# Fitting a minibinder to a Moraxella DUF2147 protein

The binder covers a patch of strands and loops on the DUF2147 domain-containing protein from Moraxella. This surface combines exposed backbone, hydrophobic side chains and several positively charged residues.

Target sequence: MKFATKLMAIGAGVLLSASAMAADPIVGKWKMTEKGEAKAIITISQSGDKFVGVMTKGLTEKAKKTEGRTILTDIQSQGGGKYKGKGEHPTLRIKGTVNITVSGNNLTIKSITGTQTGVRQ

Starting minibinder, 93 residues: EEEDEEEELELEKEEIVVPEGYFEGGGILFKTMDEAREELKERGGKLSKKDKRKIRKKYRKKLRKELRKEHKSKSMRKTMLRVFNKMFYDLVQ

Predicted complex (target, then binder):
């Protein structure tokens, strides 16, 4: 058990270091598209043990009017690349639960108003 | 119609907060909204404000009926109808 304990401590240190250096897959900049048209760039970052998303750039006239707004709050990992939290539709002013899935460079946000997709930038 | 224009402006400013449990009722909303989109598409382009109002009222009534049939609470039905209105006005702009 002494050998396994030392190996575990060394391996744990290396694994923890790798985990500490790797950002959560949801973190980053995402270009949100609806029906092939780029609408906005949202920036998702970690805030404590949760995530927040801000619209940092509007790519349409409507979206430009909402730049700087926090549109995702209290986002929590559910495991398996899935997240749940609160969101606001930037132009409709509808707030509610959002479910987010991240798979590689793709992000999907599902809400009461429908589904939006994003590509990692 | 000035009345419709004023209603759209007031809805644009209105903030709607949808309680978490209401997400489960979203399927009825999505289905009804898709049917409205299809009718608007089949009407082919520019519709008068009167025609758009008729279509909105038609599908709003249908949505309310479906929500009642599924025993959704009065509070949930009111919220979903307000969300439908916001989405419809955005669609026809």
């Amino acid at each position: 058990m002494k050998f396994a304990t030392k190996l575990m401590a060394i391996g744990a240190g290396v694994l923890l270091s790798a985990s500490a250096m790797a950002a959560d897959p949801i973190v980053g900049k995402w270009k949100m598209t609806e029906k092939g048209e780029a609408k906005a760039i949202i920036t998702i970052s970690q805030s404590g043990d949760k995530f927040v998303g801000v619209m940092t750039k509007g790519l349409t006239e409507k979206a430009k009017k909402t730049e700087g707004r926090t549109i995702l709050t209290d986002i929590q990992s559910q495991g398996g690349g899935k997240y749940k939290g609160k969101g606001e539709h930037p132009t409709l002013r509808i707030k509610g639960t959002v479910n987010i899935t991240v798979s590689g460079n793709n992000l999907t946000i599902k809400s009461i108003t429908g589904t939006q997709t994003g590509v990692r930038q | 119609e000035e009345e419709d224009e004023e209603e759209e402006l007031e809805l644009e400013k209105e903030e709607i907060v949808v309680p978490e449990g209401y997400f489960e009722g979203g399927g009825i909303l999505f289905k009804t909204m898709d049917e409205a989109r299809e009718e608007l598409k089949e009407r082919g382009g520019k519709l008068s404000k009167k025609d758009k109002r008729k279509i909105r009222k038609k599908y709003r009534k249908k949505l309310r009926k479906e929500l009642r049939k599924e025993h959704k609470s009065k509070s949930m039905r009111k919220t979903m109808l307000r969300v439908f209105n916001k989405m419809f006005y955005d669609l026809v702009q």

All structures and effects described here are computed, with outcomes judged from interface scores rather than experiments. Each candidate makes substitutions in the working design, the best binder so far, and is compared with it.

## 1. Positions 20 and 23

What happens with E to D at position 20 and F to M at position 23, both in the binder's second helix?

Result: The pair is predicted to weaken binding. The shorter D20 gives up a salt bridge with target K84 and hydrogen-bonds to target T97. F23 rests against target K110 and S111, whereas M23 meets T97, S111 and I112. The lost salt bridge may be the cost, but the two effects cannot be separated.

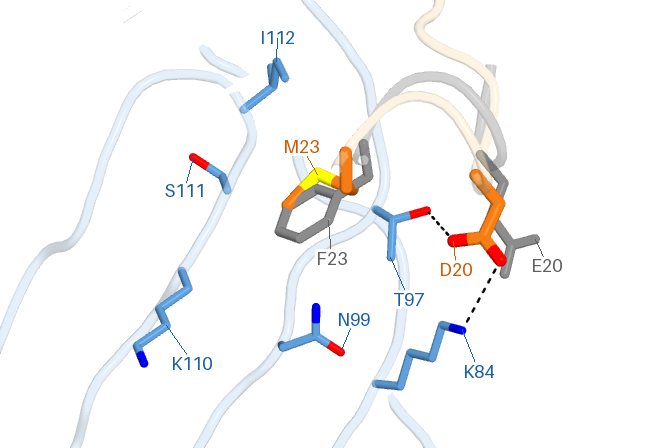
E to D at position 20 and F to M at position 23, with old side chains gray, new ones orange, and target residues, including K84, T97 and I112, blue. Here and below, any dashes link polar atoms that lie close in one sampled model; only those that persist from model to model count as bonds in the text.

## 2. Positions 86 and 87

How does the fourth helix respond to K to V at position 86 and M to R at position 87?

Result: This candidate is expected to be a much weaker binder. V86 touches target L92 and I94 but cannot donate lysine's hydrogen bond to the L92 backbone. R87 replaces packing against target T113 with a hydrogen bond to its backbone. Binder E15 also loses its salt bridge with target R93.

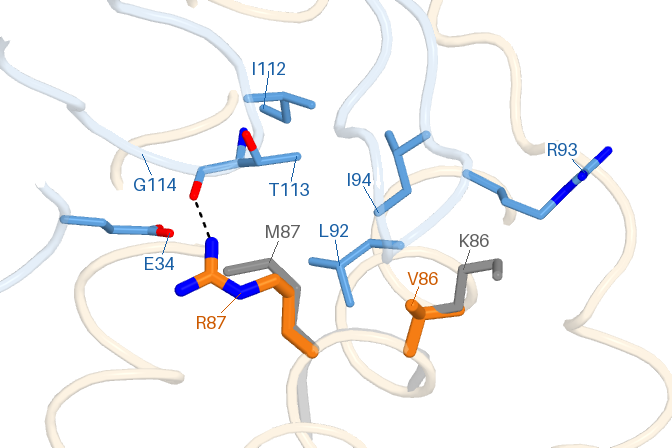
K to V at position 86 and M to R at position 87, near target L92, I94 and T113.

## 3. Positions 22 and 86

What follows from Y to F at position 22, in the second helix, and K to A at position 86?

Result: The candidate is inferior by the score. F22 packs against target I112, which tyrosine only grazes. A86 still touches target I94 but loses the hydrogen bond to L92. Binder M80 also leaves target I112, and binder E15 loses its bridge to target R93. These losses apparently outweigh the new packing.

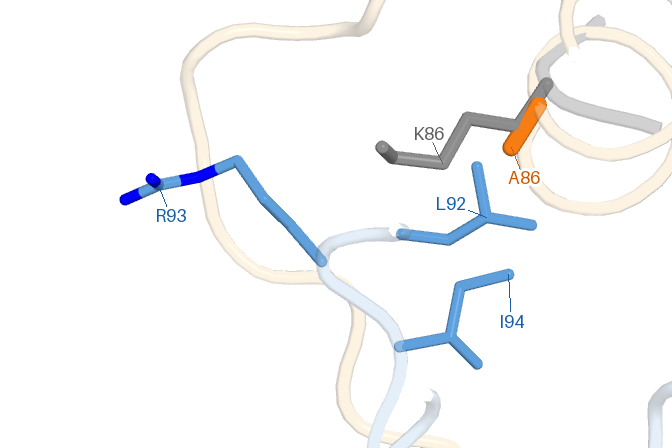
K to A at position 86, beside target L92, R93 and I94.

## 4. Positions 15, 16, 23 and 86

What if E to N at position 15, I to D at position 16, F to M at position 23 and K to I at position 86 come together?

Result: The set is predicted to be strongly deleterious. No reliable bound arrangement emerges, so the new contacts are unknown. In the working design, loop residue E15 forms salt bridges with target R93 and K95, while strand residue I16 pairs with their backbone. Aspartate suits strands poorly and might disturb that pairing.

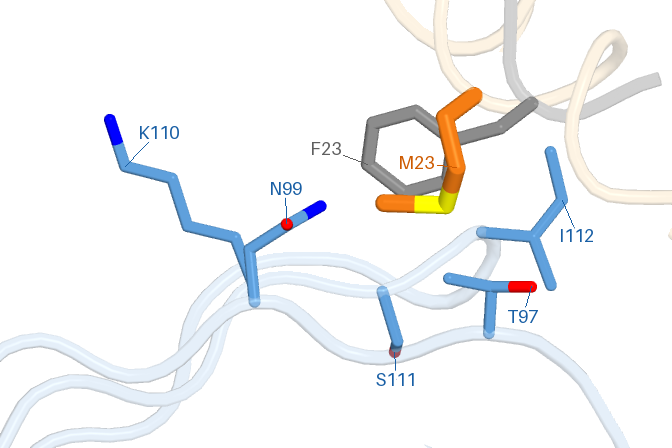
F to M at position 23, with target T97, K110, S111 and I112.

## 5. Positions 22, 23 and 90

How do Y to F at position 22, F to Y at position 23 and D to E at position 90 fare?

Result: They are predicted to impair binding. F22, like the tyrosine, only brushes target I112, and the ring at position 23 moves from target K110 and S111 to I112. In the fourth helix, E90 keeps the salt bridge with target K62 and the contact with L92. Binder V17 leaves target K95, but no clear cause stands out.

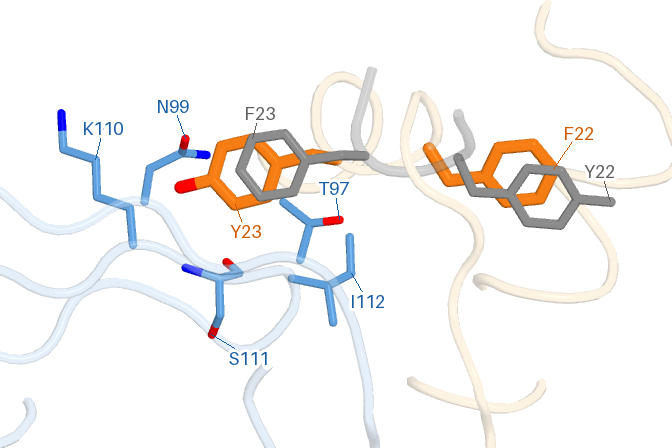
Y to F at position 22 and F to Y at position 23, near target K110, S111 and I112.

## 6. Positions 12, 30 and 86

What comes of E to N at position 12, F to Q at position 30 and K to R at position 86?

Result: The combination is predicted to strengthen binding and becomes the working design. In the second helix, Q30 keeps phenylalanine's contacts with target T113 and G114 and adds a hydrogen bond to the T113 backbone. It leaves target I112, which binder L29 now touches. R86 keeps lysine's contacts and adds packing against target L92. N12, in the first helix, has no lasting contact, so positions 30 and 86 are the likelier contributors.

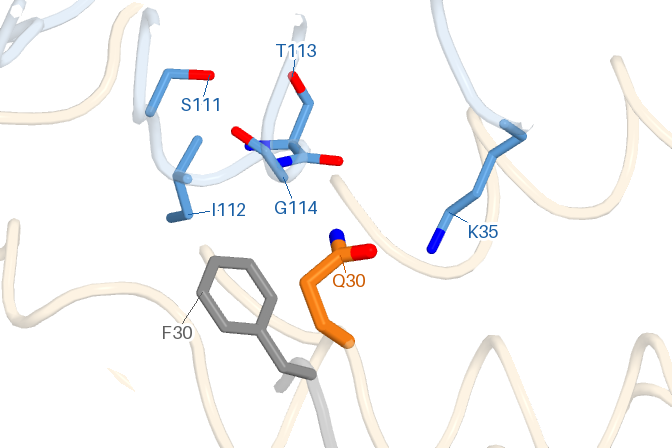
F to Q at position 30, beside target I112, T113 and G114.

## 7. Positions 37 and 90

What is the effect of R to K at position 37, in the second helix, and D to M at position 90?

Result: The candidate is expected to be a weaker binder. R37 sits near the like charge of target K35, while K37 makes no steady contact. M90 still touches target L92 but cannot form aspartate's salt bridge with K62, which plausibly costs more than any relief of repulsion gains. Binder F23 also loses contact with target S111 and I112.

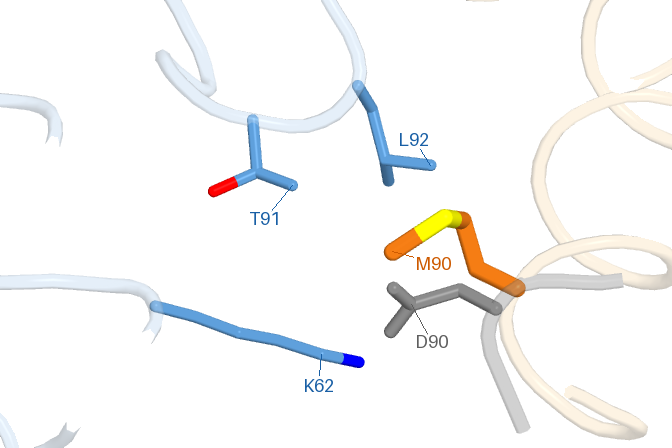
D to M at position 90, with target K62, T91 and L92.

## 8. Positions 15, 86 and 93

Where do E to Q at position 15, R to M at position 86 and Q to K at position 93 lead?

Result: They are predicted to be deleterious. Q15 hydrogen-bonds to target E88, removing a like-charge pairing, but forfeits the salt bridge with K95. M86 lies along target L92, R93 and I94 without arginine's hydrogen bond. The binder's terminal K93 loses a faint contact with target K62. The missing salt bridge and backbone bond may explain the decline.

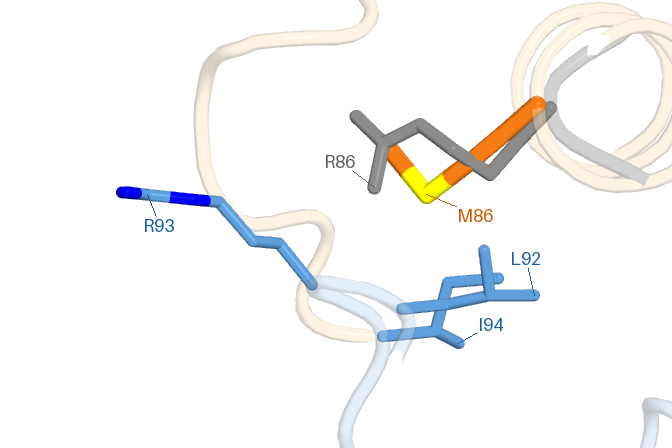
R to M at position 86, against target L92, R93 and I94.

## 9. Positions 23, 29 and 34

How does the second helix take F to Y at position 23, L to M at position 29 and D to E at position 34?

Result: The set is predicted to be about neutral and is not carried forward. Y23 keeps target T97, S111 and I112 but drops N99 and K110, which F23 also reaches in the working design. M29 covers target I112 as leucine does. Binder E34 loses aspartate's salt bridge with target K35, suggesting that this bridge is dispensable or its loss is offset.

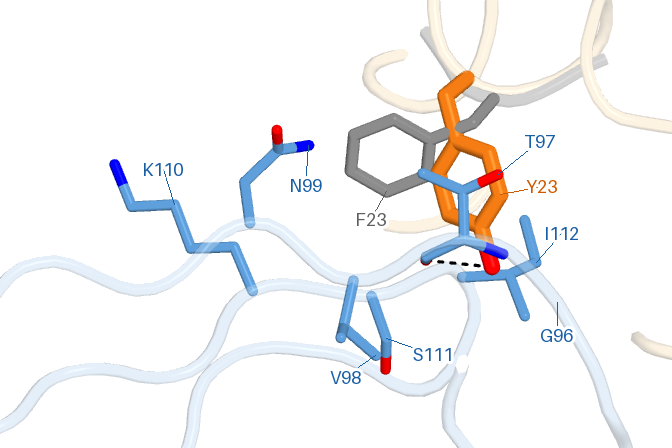
F to Y at position 23, among target T97, N99, K110, S111 and I112.

## 10. Positions 15 and 23

What about E to T at position 15 with F to M at position 23?

Result: This candidate is superior by the score and becomes the working design. T15 only skims the target, losing the salt bridge with K95 but also removing a negative charge near E88. The flexible M23 fits against target T97, S111 and I112, a smaller footprint than the ring's. Less repulsion or a better fit could be responsible; M23 also appears in candidates 1 and 4, so it guarantees no gain.

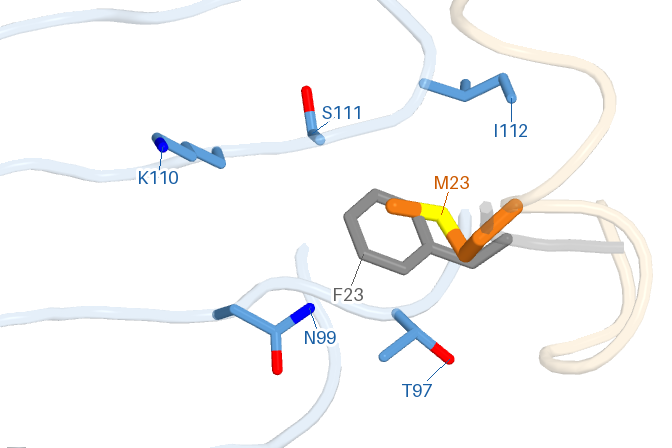
F to M at position 23, beside target T97, S111 and I112.

## 11. Positions 12, 14, 20 and 26

What happens with N to K at position 12, E to Q at position 14, E to D at position 20 and G to A at position 26?

Result: Together they are predicted to improve binding, and all enter the working design. K12 and loop residue Q14 remain peripheral. D20 shifts the salt bridge from target K84 to target K86 and hydrogen-bonds to T97; in candidate 1 it has no charged partner. A26 adds a methyl group against target I112 and may steady the second helix. Binder Q30 also trades its bond to the target T113 backbone for one to S111.

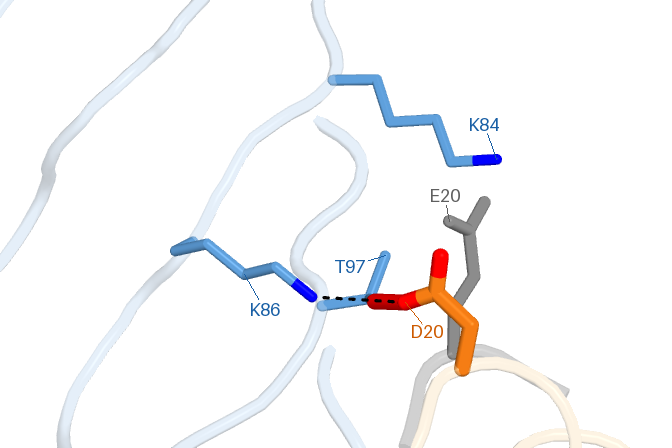
E to D at position 20, with target K84, K86 and T97.

## 12. Positions 26 and 87

How do A to V at position 26 and M to L at position 87 affect the interface?

Result: They are predicted to weaken binding. V26 still meets target I112 and L87 still meets target T113, so their own contacts explain little. Binder Q30 loses its packing against target T113 and G114, hinting that the branched side chains shift the fit.

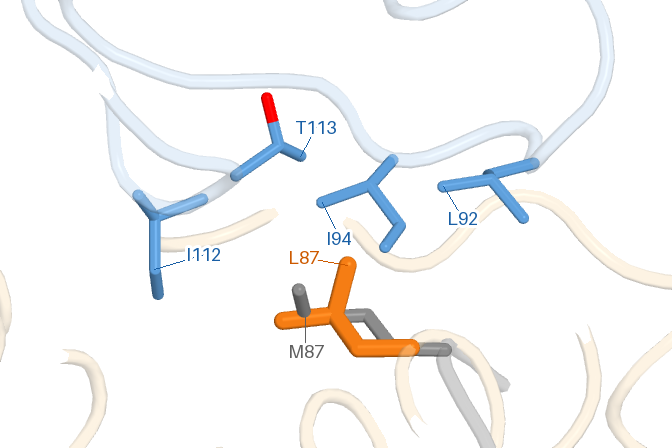
M to L at position 87, near target L92, I94, I112 and T113.

## 13. Positions 22, 30 and 86

What follows from Y to R at position 22, Q to E at position 30 and R to A at position 86?

Result: The candidate is far inferior by the score. R22 stays marginal. E30 gains a salt bridge with target K35 but loses the hydrogen bonds to the S111 and I112 backbone, probably because glutamate lacks glutamine's donor group. A86 loses the bonds to the target L92 and R93 backbone and scarcely reaches the surface.

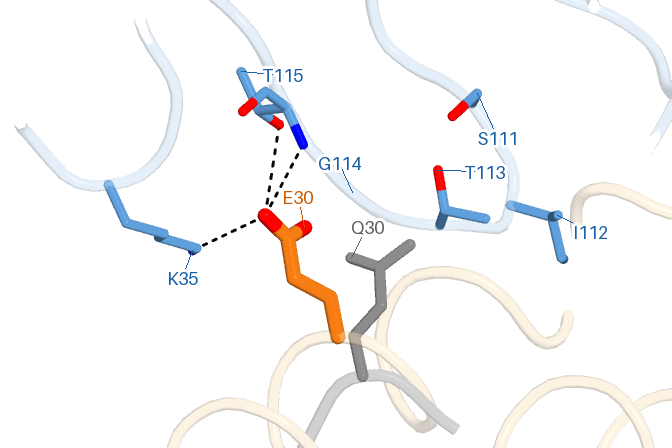
Q to E at position 30, with target K35, S111, I112 and G114.

## 14. Positions 86 and 87

What do R to Y at position 86 and M to L at position 87 do?

Result: The pair is predicted to impair binding. Y86 covers target L92 and I94 but makes none of arginine's hydrogen bonds to the backbone, a plausible cause. L87 keeps the contact with target T113, although its presence in candidate 12 suggests it may share the cost.

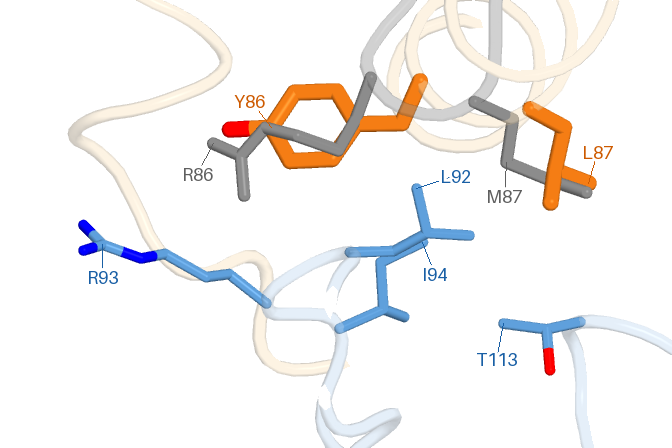
R to Y at position 86 and M to L at position 87, beside target L92, R93, I94 and T113.

## 15. Positions 13, 16, 30 and 86

How do K to G at position 13, I to V at position 16, Q to H at position 30 and R to Q at position 86 fare?

Result: This candidate is expected to be a far weaker binder. Loop residue G13 loses a backbone hydrogen bond to target R93. V16 preserves the strand pairing but no longer reaches target I94. H30 bonds to the target backbone at I112 and G114 instead of S111 and I112, and Q86 retains only the contact with target I94. Several losses probably add up.

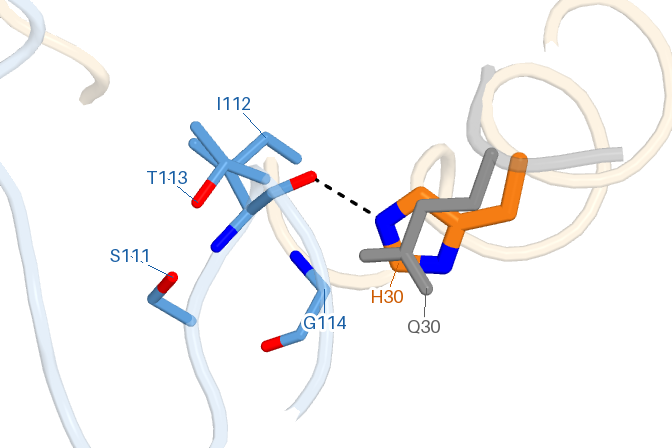
Q to H at position 30, along target S111, I112, T113 and G114.

## 16. Positions 16 and 80

What comes of I to E at position 16 and M to P at position 80?

Result: The pair is predicted to weaken binding greatly, and the binder cannot be placed with confidence. In the working design, I16 lies against target I94 and M80 against target I112. Glutamate would bring charge to a hydrophobic contact, and proline could break the fourth helix; either might be responsible.

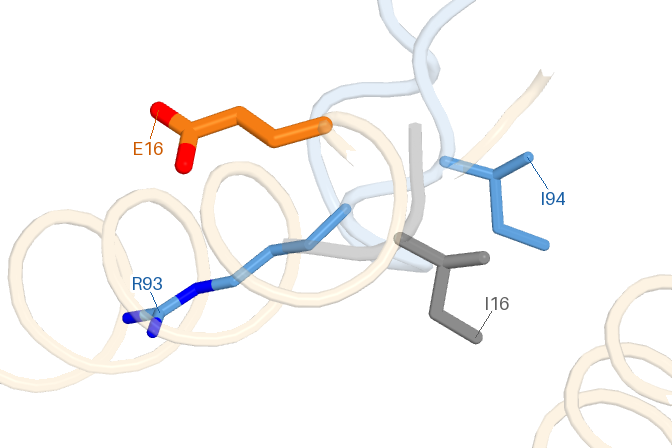
I to E at position 16, laid onto the earlier design's pose beside target R93 and I94.

## What this target wants

The best design is candidate 11, which also carries substitutions from candidates 6 and 10. It has a confidently modelled interface and is expected to be a much stronger binder than the start.

Final sequence: EEEDEEEELELKKQTIVVPDGYMEGAGILQKTMDEAREELKERGGKLSKKDKRKIRKKYRKKLRKELRKEHKSKSMRKTMLRVFNRMFYDLVQ

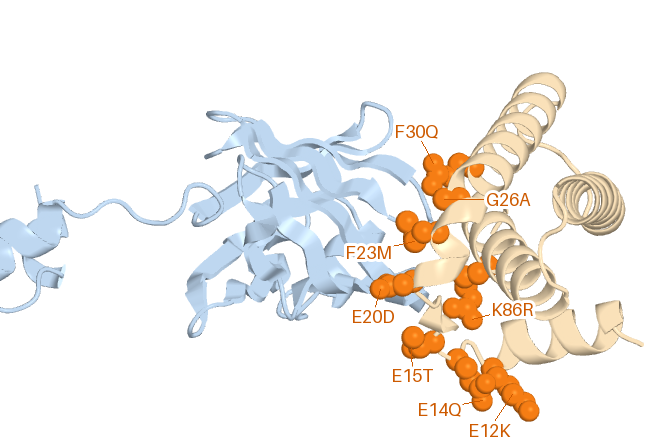
The whole final complex, with the target pale blue, the binder pale orange and side chains that differ from the start as orange spheres.

The predictions favor a binder that hydrogen-bonds to exposed target backbone while covering the hydrophobic side chains beside it. Because every candidate combines substitutions, the preferences at single positions are inferences.

Hydrophobic strand residues suit binder positions 16 and 18, where I16 pairs with the backbone of target R93 and K95, and V18 with that of K95. Position 86 favors a long hydrogen-bond donor such as arginine, reaching the target L92 and R93 backbone. Glutamine at position 30 does similar work at target S111 and I112.

Nonpolar side chains complete the core: binder V18, M23, A26, L29 and M80 surround target I112, while binder V83 and M87 cover target I94 and T113. At the edges, binder D20 and D90 pair with target K86 and K62, and a small neutral residue at position 15 appears to suit the neighborhood of target E88.

The predictions argue against acidic residues at positions 16 and 30, proline at position 80, loss of the negative charge at position 90, and side chains at position 86 that cannot bond to the target backbone. They also give no support for enlarging binder A26 or replacing M87.